# Interface determinants of a nanobody against a SleB-domain protein

## The target and its site

The target was a cell wall hydrolase SleB domain-containing protein, of which the sequence below may be a single domain. Proteins of the SleB family are best known for degrading the cortex of bacterial spores during germination.

Target sequence: MGQDRDVDVLARTLWGEARGEGAAGMVAVGWTIRNRAAKPSWWGRDIVSVCQAPYQFSCWNKSDPNYPYLSGAKQIPAGEYLRAREASLAVISGSQPDPTGGATHYYATTMAKPPAWAAQAKRTATIGRHVFFRDVP

The binder was a nanobody of 116 residues, numbered sequentially along the chain rather than by an antibody scheme.

Starting binder sequence: EVQLVESGGGQVETGGSLRLSCQASGSTSSIFFMAWFRQRPGKEREFVATILRKKPITTYGSSVKGRFTISRDNAKSTVYLQMNSLKPEDTAVYYCYARYGGRDSWGQGTQVTVSS

Predicted complex (target, then binder):
Amino acid sequence: MGQDRDVDVLARTLWGEARGEGAAGMVAVGWTIRNRAAKPSWWGRDIVSVCQAPYQFSCWNKSDPNYPYLSGAKQIPAGEYLRAREASLAVISGSQPDPTGGATHYYATTMAKPPAWAAQAKRTATIGRHVFFRDVP
Amino acid sequence: EVQLVESGGGQVETGGSLRLSCQASGSTSSIFFMAWFRQRPGKEREFVATILRKKPITTYGSSVKGRFTISRDNAKSTVYLQMNSLKPEDTAVYYCYARYGGRDSWGQGTQVTVSS
């Protein structure tokens, strides 16, 4: 029911957002989404609404090259989908614990200038090419 | 390593039922989840259902939800796919899949044919 959609939408979001970060990176991004869902706010109230919140994950923008794969108009290759689904299941089931220290935000380590919100937040982890933060005002 | 042996495929009329089985052997304690995929004529493989080995979590593809049920018998290292209310569109080769320790295995596939 709702679990089917949660697992699938999260898997597609991780594929679109973090497939280049490997299994560890996808689990980390997935946990930020789960952490947001556990603290409903402007970013959403559940896994699906957090993933699809306007302007949060660009892969859900209709103009993004990945959008047809997220919407199901094109098929994600089975192997790639299964790896993203593995990360999604691990996050939703809790079989892999939160590696991000409760983070709700992250930015790429290659970013020339940190986002303004990072100055008032707590840095909790670096995983792959991302720096993770909690307590974002 | 995990090996998968599928059984239960065959021919059935529209509205009928079939039960597929997938028996896993080898390093079965390392399995995180098992799944069914299918490949319909002229189509790419598509997701059908998933079941986790250690938790009561199952998920379904939208085209089969409400008609198909995945289940497991951990003592037999076997996963089942109960397919009810079958339609001609369900005609496909059905593949069992297991994900374990960063690796995967696929079964050989079993043909399901649903006639009018």

Both the structures and the changes in binding described here are a computational model's predictions; none was measured.

The starting nanobody was modelled against a largely helical surface of the target. Its apolar centre was formed by target residues Leu82, Leu89 and Ala90, and its charged groups included Asp4, Arg85 and Glu86. From CDR1, binder Phe32 lay against Glu86, Leu89 and Ala90, and Phe33 against Leu82, Glu86 and Leu89. In CDR2, Leu52 covered Leu89, while Thr50 and Thr59 hydrogen-bonded to Arg85. In CDR3, Tyr97 rested on Leu82 and Arg99 formed a salt bridge with Glu86. Framework residue Lys65 made a second salt bridge, to Asp4. Each round altered one or more binder residues in the parent sequence, meaning the best design up to that point.

## The CDR1 aromatic pair

The first round placed tryptophan in place of Phe32. The variant was a much poorer predicted binder, and the parent sequence was kept. Phe32 had packed on Glu86, Leu89 and Ala90, whereas the model could not place the tryptophan variant reliably. The larger indole may have been too bulky for this position.

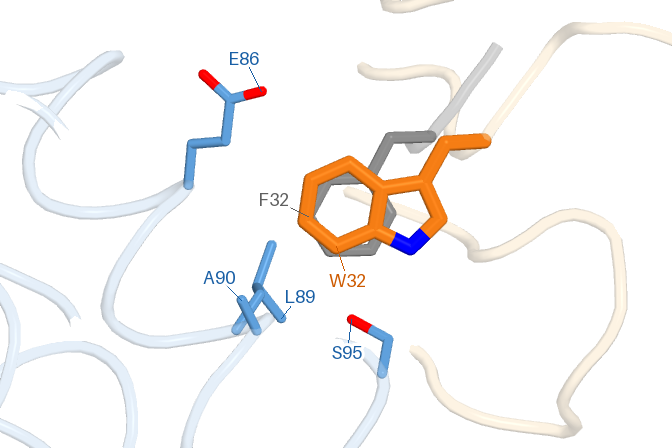
Tryptophan (orange) in place of binder Phe32 (gray), with target residues Glu86, Leu89, Ala90 and Ser95 in blue. Each close-up shows one of several predicted models, with close polar atoms joined by dashes; the text goes by what most predictions agree on, which may be fewer bonds.

The second round combined three swaps: lysine in place of Phe32, glutamate in place of Phe33 and glutamine in place of Ile57. Together they were predicted to weaken binding greatly, so none was carried forward. The two phenylalanines had covered Leu82, Leu89 and Ala90, and Ile57 had packed on Ser93. No dependable arrangement replaced these contacts, plausibly because charged and polar groups are poorly suited to an apolar surface.

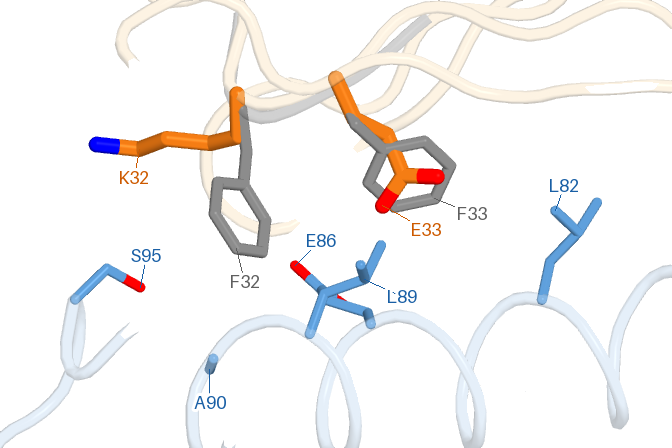
Lysine in place of Phe32 and glutamate in place of Phe33, laid onto the earlier pose near target Leu82, Glu86, Leu89, Ala90 and Ser95.

## Leu52, Phe33 and the CDR3 contacts

Next came phenylalanine in place of Leu52 together with serine in place of Tyr97. This pair was predicted to destabilize the complex severely, and the parent sequence stood. Leu52 had packed on Leu89 and Tyr97 on Leu82, but the variant's interface was left unresolved. Serine's small, polar side chain probably covered Leu82 less well, although the pairing hid each swap's share.

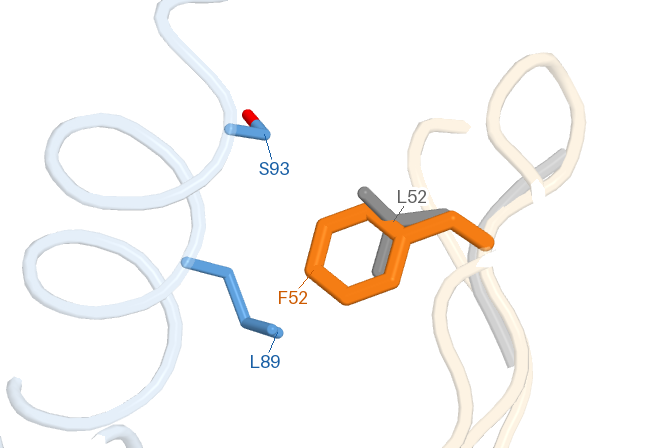
Phenylalanine in place of Leu52, laid onto the earlier pose near target Leu89 and Ser93.

Asparagine in place of Phe33 and glutamine in place of Arg99 formed the fourth round. The result was a far poorer predicted binder, and both swaps were dropped. Phe33 had contacted Leu82, Glu86 and Leu89, and Arg99 had bridged to Glu86. Glutamine carries no charge and could not have kept that salt bridge, which may explain part of the loss.

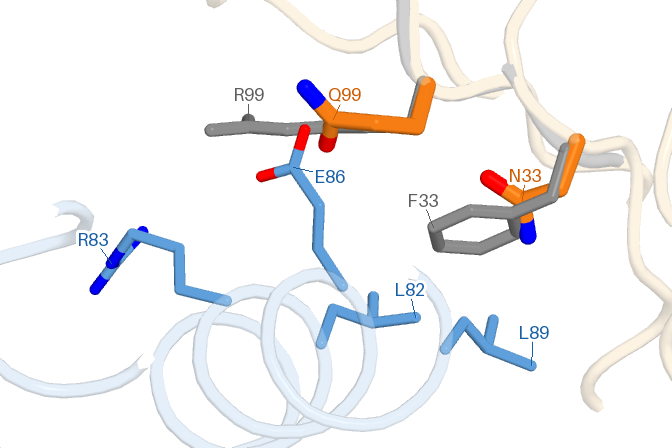
Asparagine in place of Phe33 and glutamine in place of Arg99, laid onto the earlier pose near target Leu82, Arg83, Glu86 and Leu89.

In the fifth round, leucine stood in place of Phe33 and lysine in place of Arg103. Binding was again predicted to weaken greatly, leaving the parent sequence unchanged. Arg103 had made no steady contact with the target, so the clearer disturbance was at Phe33. Leucine is apolar but lacks an aromatic ring, which suggests that greasiness alone was not enough there; the accompanying swap keeps this uncertain.

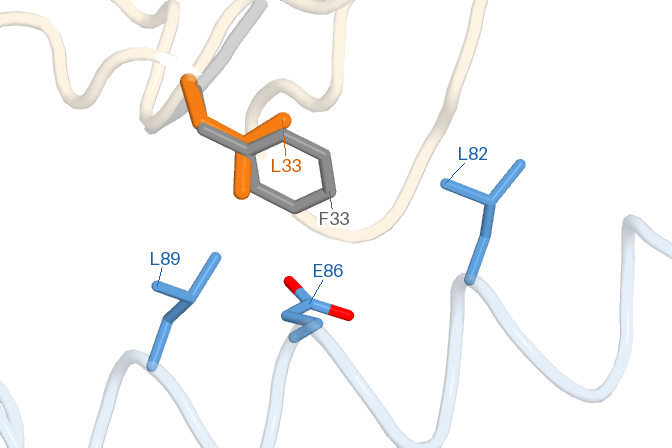
Leucine in place of Phe33, laid onto the earlier pose near target Leu82, Glu86 and Leu89.

The sixth round brought glycine in place of Thr50, valine in place of Leu52 and threonine in place of Arg99. The triple variant was predicted to destabilize the complex strongly and was not retained. The parent residues had supplied a hydrogen bond to Arg85, packing on Leu89 and a salt bridge to Glu86, respectively. Glycine has no side chain to make the first and threonine no charge to make the last, so the combined loss was unsurprising, though it could not be apportioned.

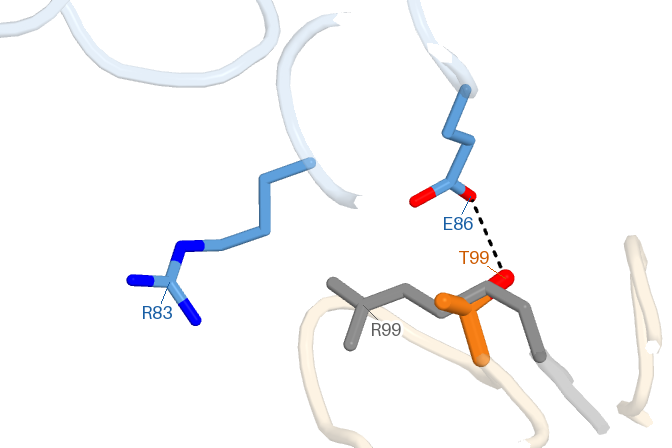
Threonine in place of Arg99, with target Arg83 and Glu86.

Isoleucine in place of Thr58 was then paired with phenylalanine in place of Tyr97. This variant, too, was a much poorer predicted binder than the parent sequence, which remained in use. Thr58 had only grazed Gln3 and Asp4, and Tyr97 had packed on Leu82. Phenylalanine differs from tyrosine only by a hydroxyl group, so these contacts do not readily explain so large a fall.

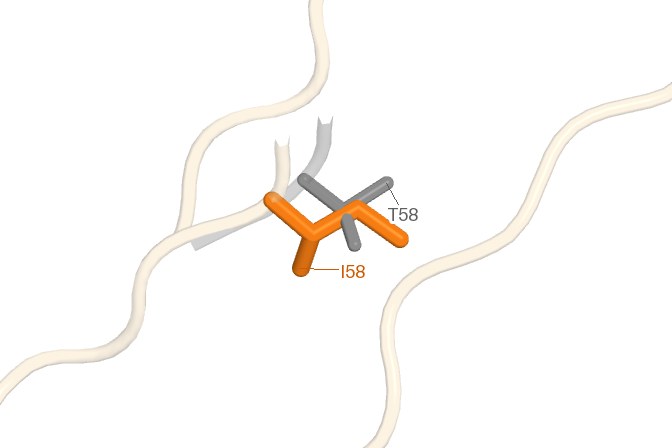
Isoleucine in place of Thr58, with no target residue close enough to be drawn.

## CDR2 positions 57 and 59, with CDR3 position 97

The eighth round set serine in place of Thr59 and leucine in place of Tyr97. The pair was a better predicted binder, and both swaps entered the parent sequence. Ser59 kept the hydrogen bond to Arg85 but gave up packing on Asp4 and Val7, while Leu97 still packed on Leu82. Leucine may suit its apolar neighbour well, but the round did not separate the two contributions.

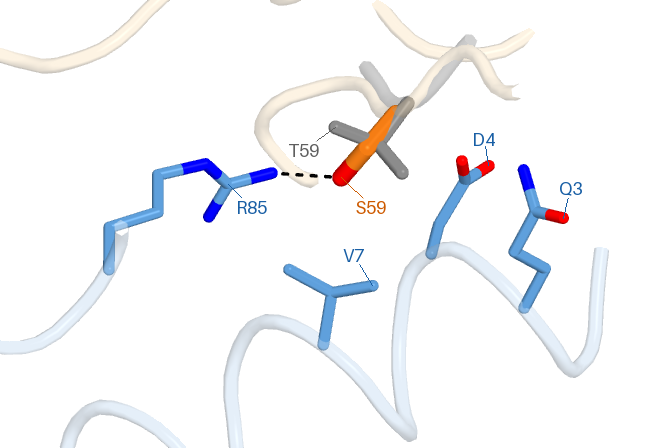
Serine in place of Thr59, with target Gln3, Asp4, Val7 and Arg85.

Phenylalanine in place of Ile57 was tested alone. Predicted binding was essentially unchanged, so the parent sequence kept its isoleucine. Ile57 now packed on Gln3 and Ser93; Phe57 held both and added Val7, Leu89 and Ile92. Ser59 also regained packing on Asp4. Against this, Phe32 and Leu52 lost their contacts with Leu89, and framework Trp106 lost Leu82, so gains and losses may have offset one another.

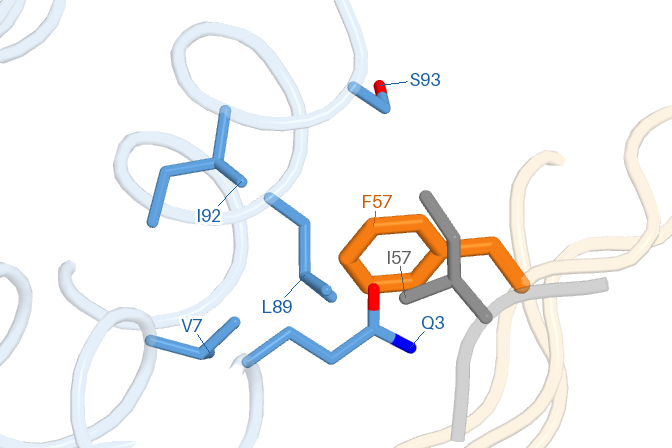
Phenylalanine in place of Ile57, with target Gln3, Val7, Leu89, Ile92 and Ser93.

## Leu52 and Arg99 as single positions

The tenth round changed only Leu52, to serine. The swap was predicted to weaken binding greatly and was discarded. Leu52 had packed on Leu89, and the model found no reliable placement for the variant. A small polar side chain was probably a poor substitute beside that leucine.

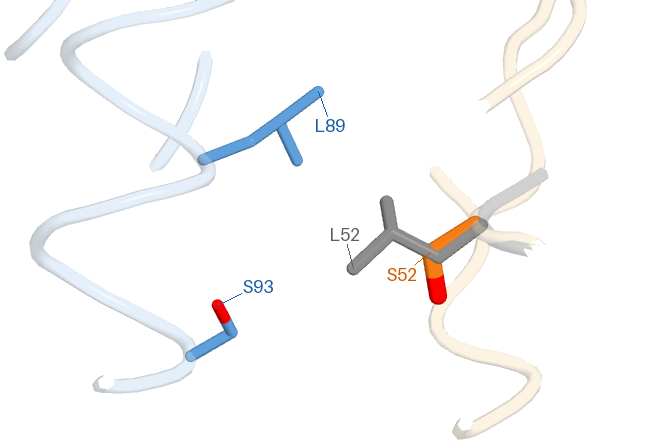
Serine in place of Leu52, laid onto the earlier pose near target Leu89 and Ser93.

Phenylalanine in place of Leu52 followed, this time by itself. It made a far poorer predicted binder, and leucine was retained. The packing on Leu89 was again not reliably reproduced. Since phenylalanine is also apolar, its larger, flatter shape was the likelier difficulty.

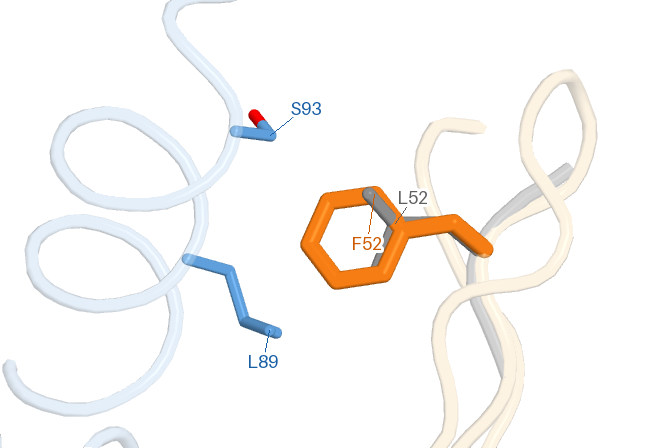
Phenylalanine in place of Leu52, laid onto the earlier pose near target Leu89 and Ser93.

The twelfth round put lysine in place of Arg99. This single swap was predicted to destabilize the complex markedly, and the parent sequence kept arginine. Arg99 had both packed on Glu86 and formed a salt bridge with it. Lysine preserves the positive charge, so charge alone was apparently insufficient; arginine's broader head group may have mattered.

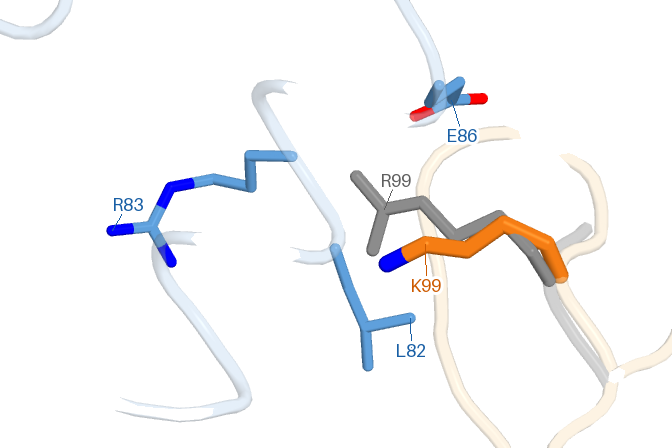
Lysine in place of Arg99, laid onto the earlier pose near target Leu82, Arg83 and Glu86.

## The CDR2 surface from Asn50 to Ser59

Methionine in place of Arg53, phenylalanine in place of Ile57 and arginine in place of Gly101 were introduced together. The combination was predicted to strengthen binding, and all three swaps were carried forward. Phe57 again reached Gln3, Val7, Leu89, Ile92 and Ser93, while the backbone of Arg45 gained a hydrogen bond to Gln75. Neither Met53 nor Arg101 touched the target steadily. As Phe57 alone had brought no clear change, the contacts do not show how the three produced the gain.

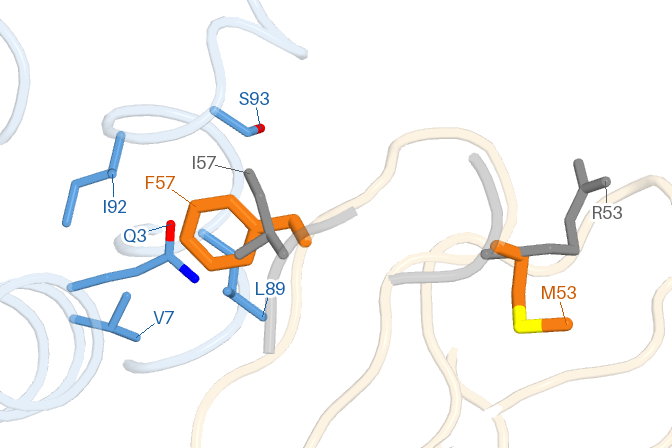
Phenylalanine in place of Ile57 and methionine in place of Arg53, with target Gln3, Val7, Leu89, Ile92 and Ser93.

The fourteenth round tried asparagine in place of Thr50. It was a far better predicted binder, and the swap joined the parent sequence. Asn50 retained the hydrogen bond to Arg85 and also packed on Leu89. Its somewhat longer polar side chain probably allowed it to serve both neighbours.

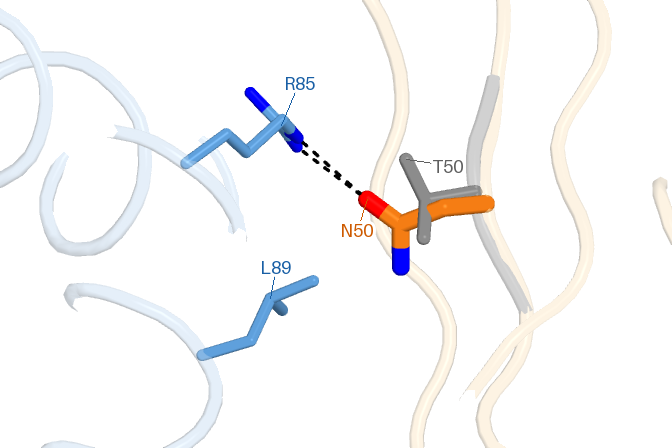
Asparagine in place of Thr50, with target Arg85 and Leu89.

Arginine in place of Lys55 was next joined by proline in place of Ser59. Together they were predicted to weaken binding greatly, and neither was kept. Arg55 preserved the side-chain hydrogen bond to the backbone of Ser93 and added packing on Ser93 and Ser95. Pro59 still packed on Asp4 but lost the hydrogen bond to Arg85, which its side chain cannot make. Asn50 also lost Leu89. The proline looks the likelier cause, but the pair was not separated.

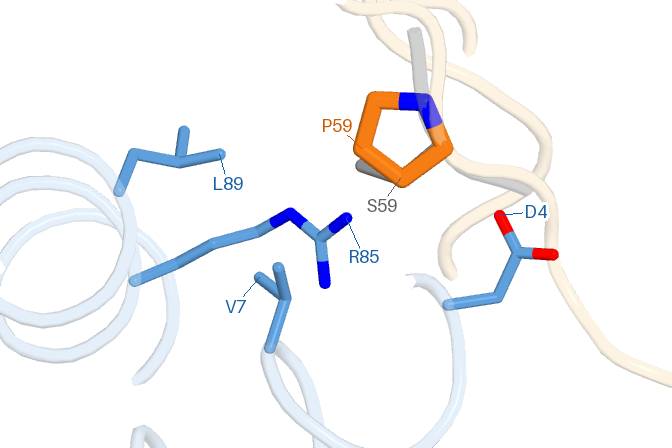
Proline in place of Ser59, with target Asp4, Val7, Arg85 and Leu89.

The sixteenth round joined aspartate in place of Lys55, glycine in place of Phe57 and glutamate in place of Leu97. The variant was a much poorer predicted binder, and the parent sequence was unchanged. The lost residues had served the backbone of Ser93, a broad patch from Gln3 to Ser93, and Leu82. Removing the ring and setting a charge beside Leu82 plausibly both hurt, in unknown proportion.

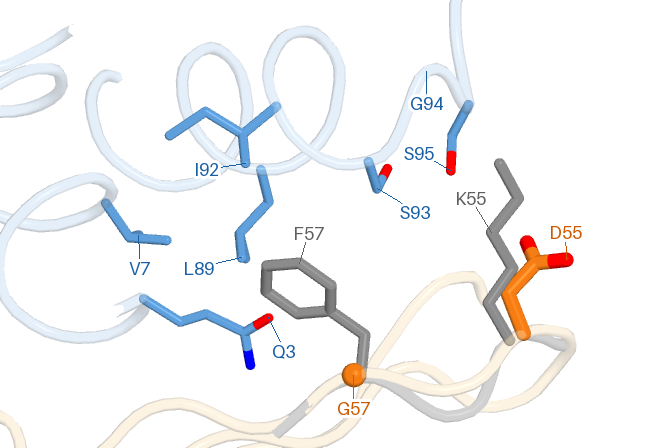
Glycine in place of Phe57 and aspartate in place of Lys55, laid onto the earlier pose near target Gln3, Val7, Leu89, Ile92, Ser93, Gly94 and Ser95.

Valine in place of Phe32, leucine in place of Phe33 and tryptophan in place of Phe57 made up the seventeenth round. These swaps were predicted to destabilize the complex severely, and all were rejected. The three phenylalanines had shared contacts with Leu89 and reached outward to Leu82, Ala90 and Ile92. All the replacements were apolar, so altered size and shape, rather than polarity, may have been to blame.

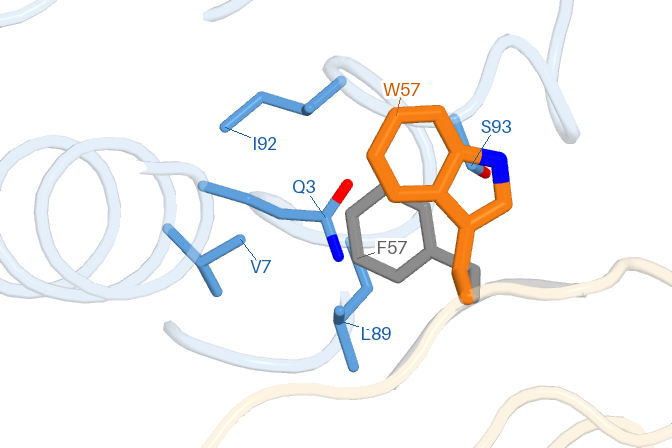
Tryptophan in place of Phe57, laid onto the earlier pose near target Gln3, Val7, Leu89, Ile92 and Ser93.

## The best predicted complex

The best design overall was the parent sequence established in the fourteenth round, a far better predicted binder than the starting nanobody. It carried Asn50, Met53, Phe57, Ser59, Leu97 and Arg101.

Final binder sequence: EVQLVESGGGQVETGGSLRLSCQASGSTSSIFFMAWFRQRPGKEREFVANILMKKPFTSYGSSVKGRFTISRDNAKSTVYLQMNSLKPEDTAVYYCLARYRGRDSWGQGTQVTVSS

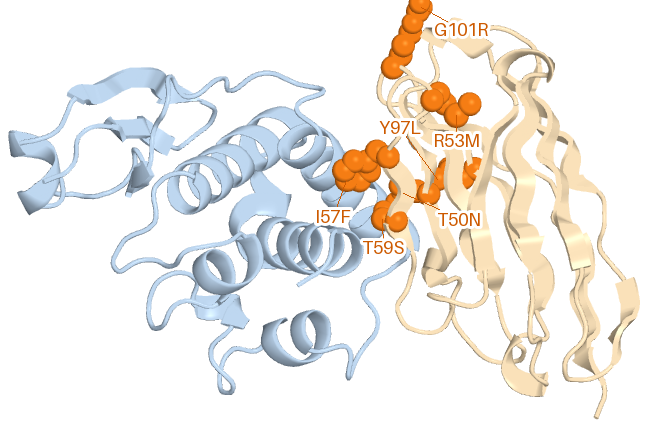
The whole final complex, with the target in pale blue, the binder in pale orange and the side chains that differ from the start as orange spheres.

## What this target wants from a binder

The predictions favored an apolar core with precisely placed polar contacts around it. At position 32 they favored phenylalanine: tryptophan failed alone, and lysine and valine failed in combinations. Phenylalanine was also favored at 33, though its replacements were never tested singly. Leucine at 52 was better supported, since both serine and phenylalanine failed there alone. At 97, leucine suited target Leu82 in a successful pair, while serine and glutamate appeared only in failed combinations.

Among the polar positions, asparagine at 50 had the clearest support, joining Arg85 and Leu89. Arginine at 99 was favored opposite Glu86, where even lysine failed. Serine at 59 kept the bond to Arg85, and proline there is best avoided, with the caution due to a paired test. Lysine at 55 served the backbone of Ser93; its replacements also failed only in company. Phenylalanine at 57 offered broad contact, but its benefit appeared only alongside other swaps. Lys65, which bridged to Asp4, was never varied, so keeping it is a prudent inference rather than a tested lesson.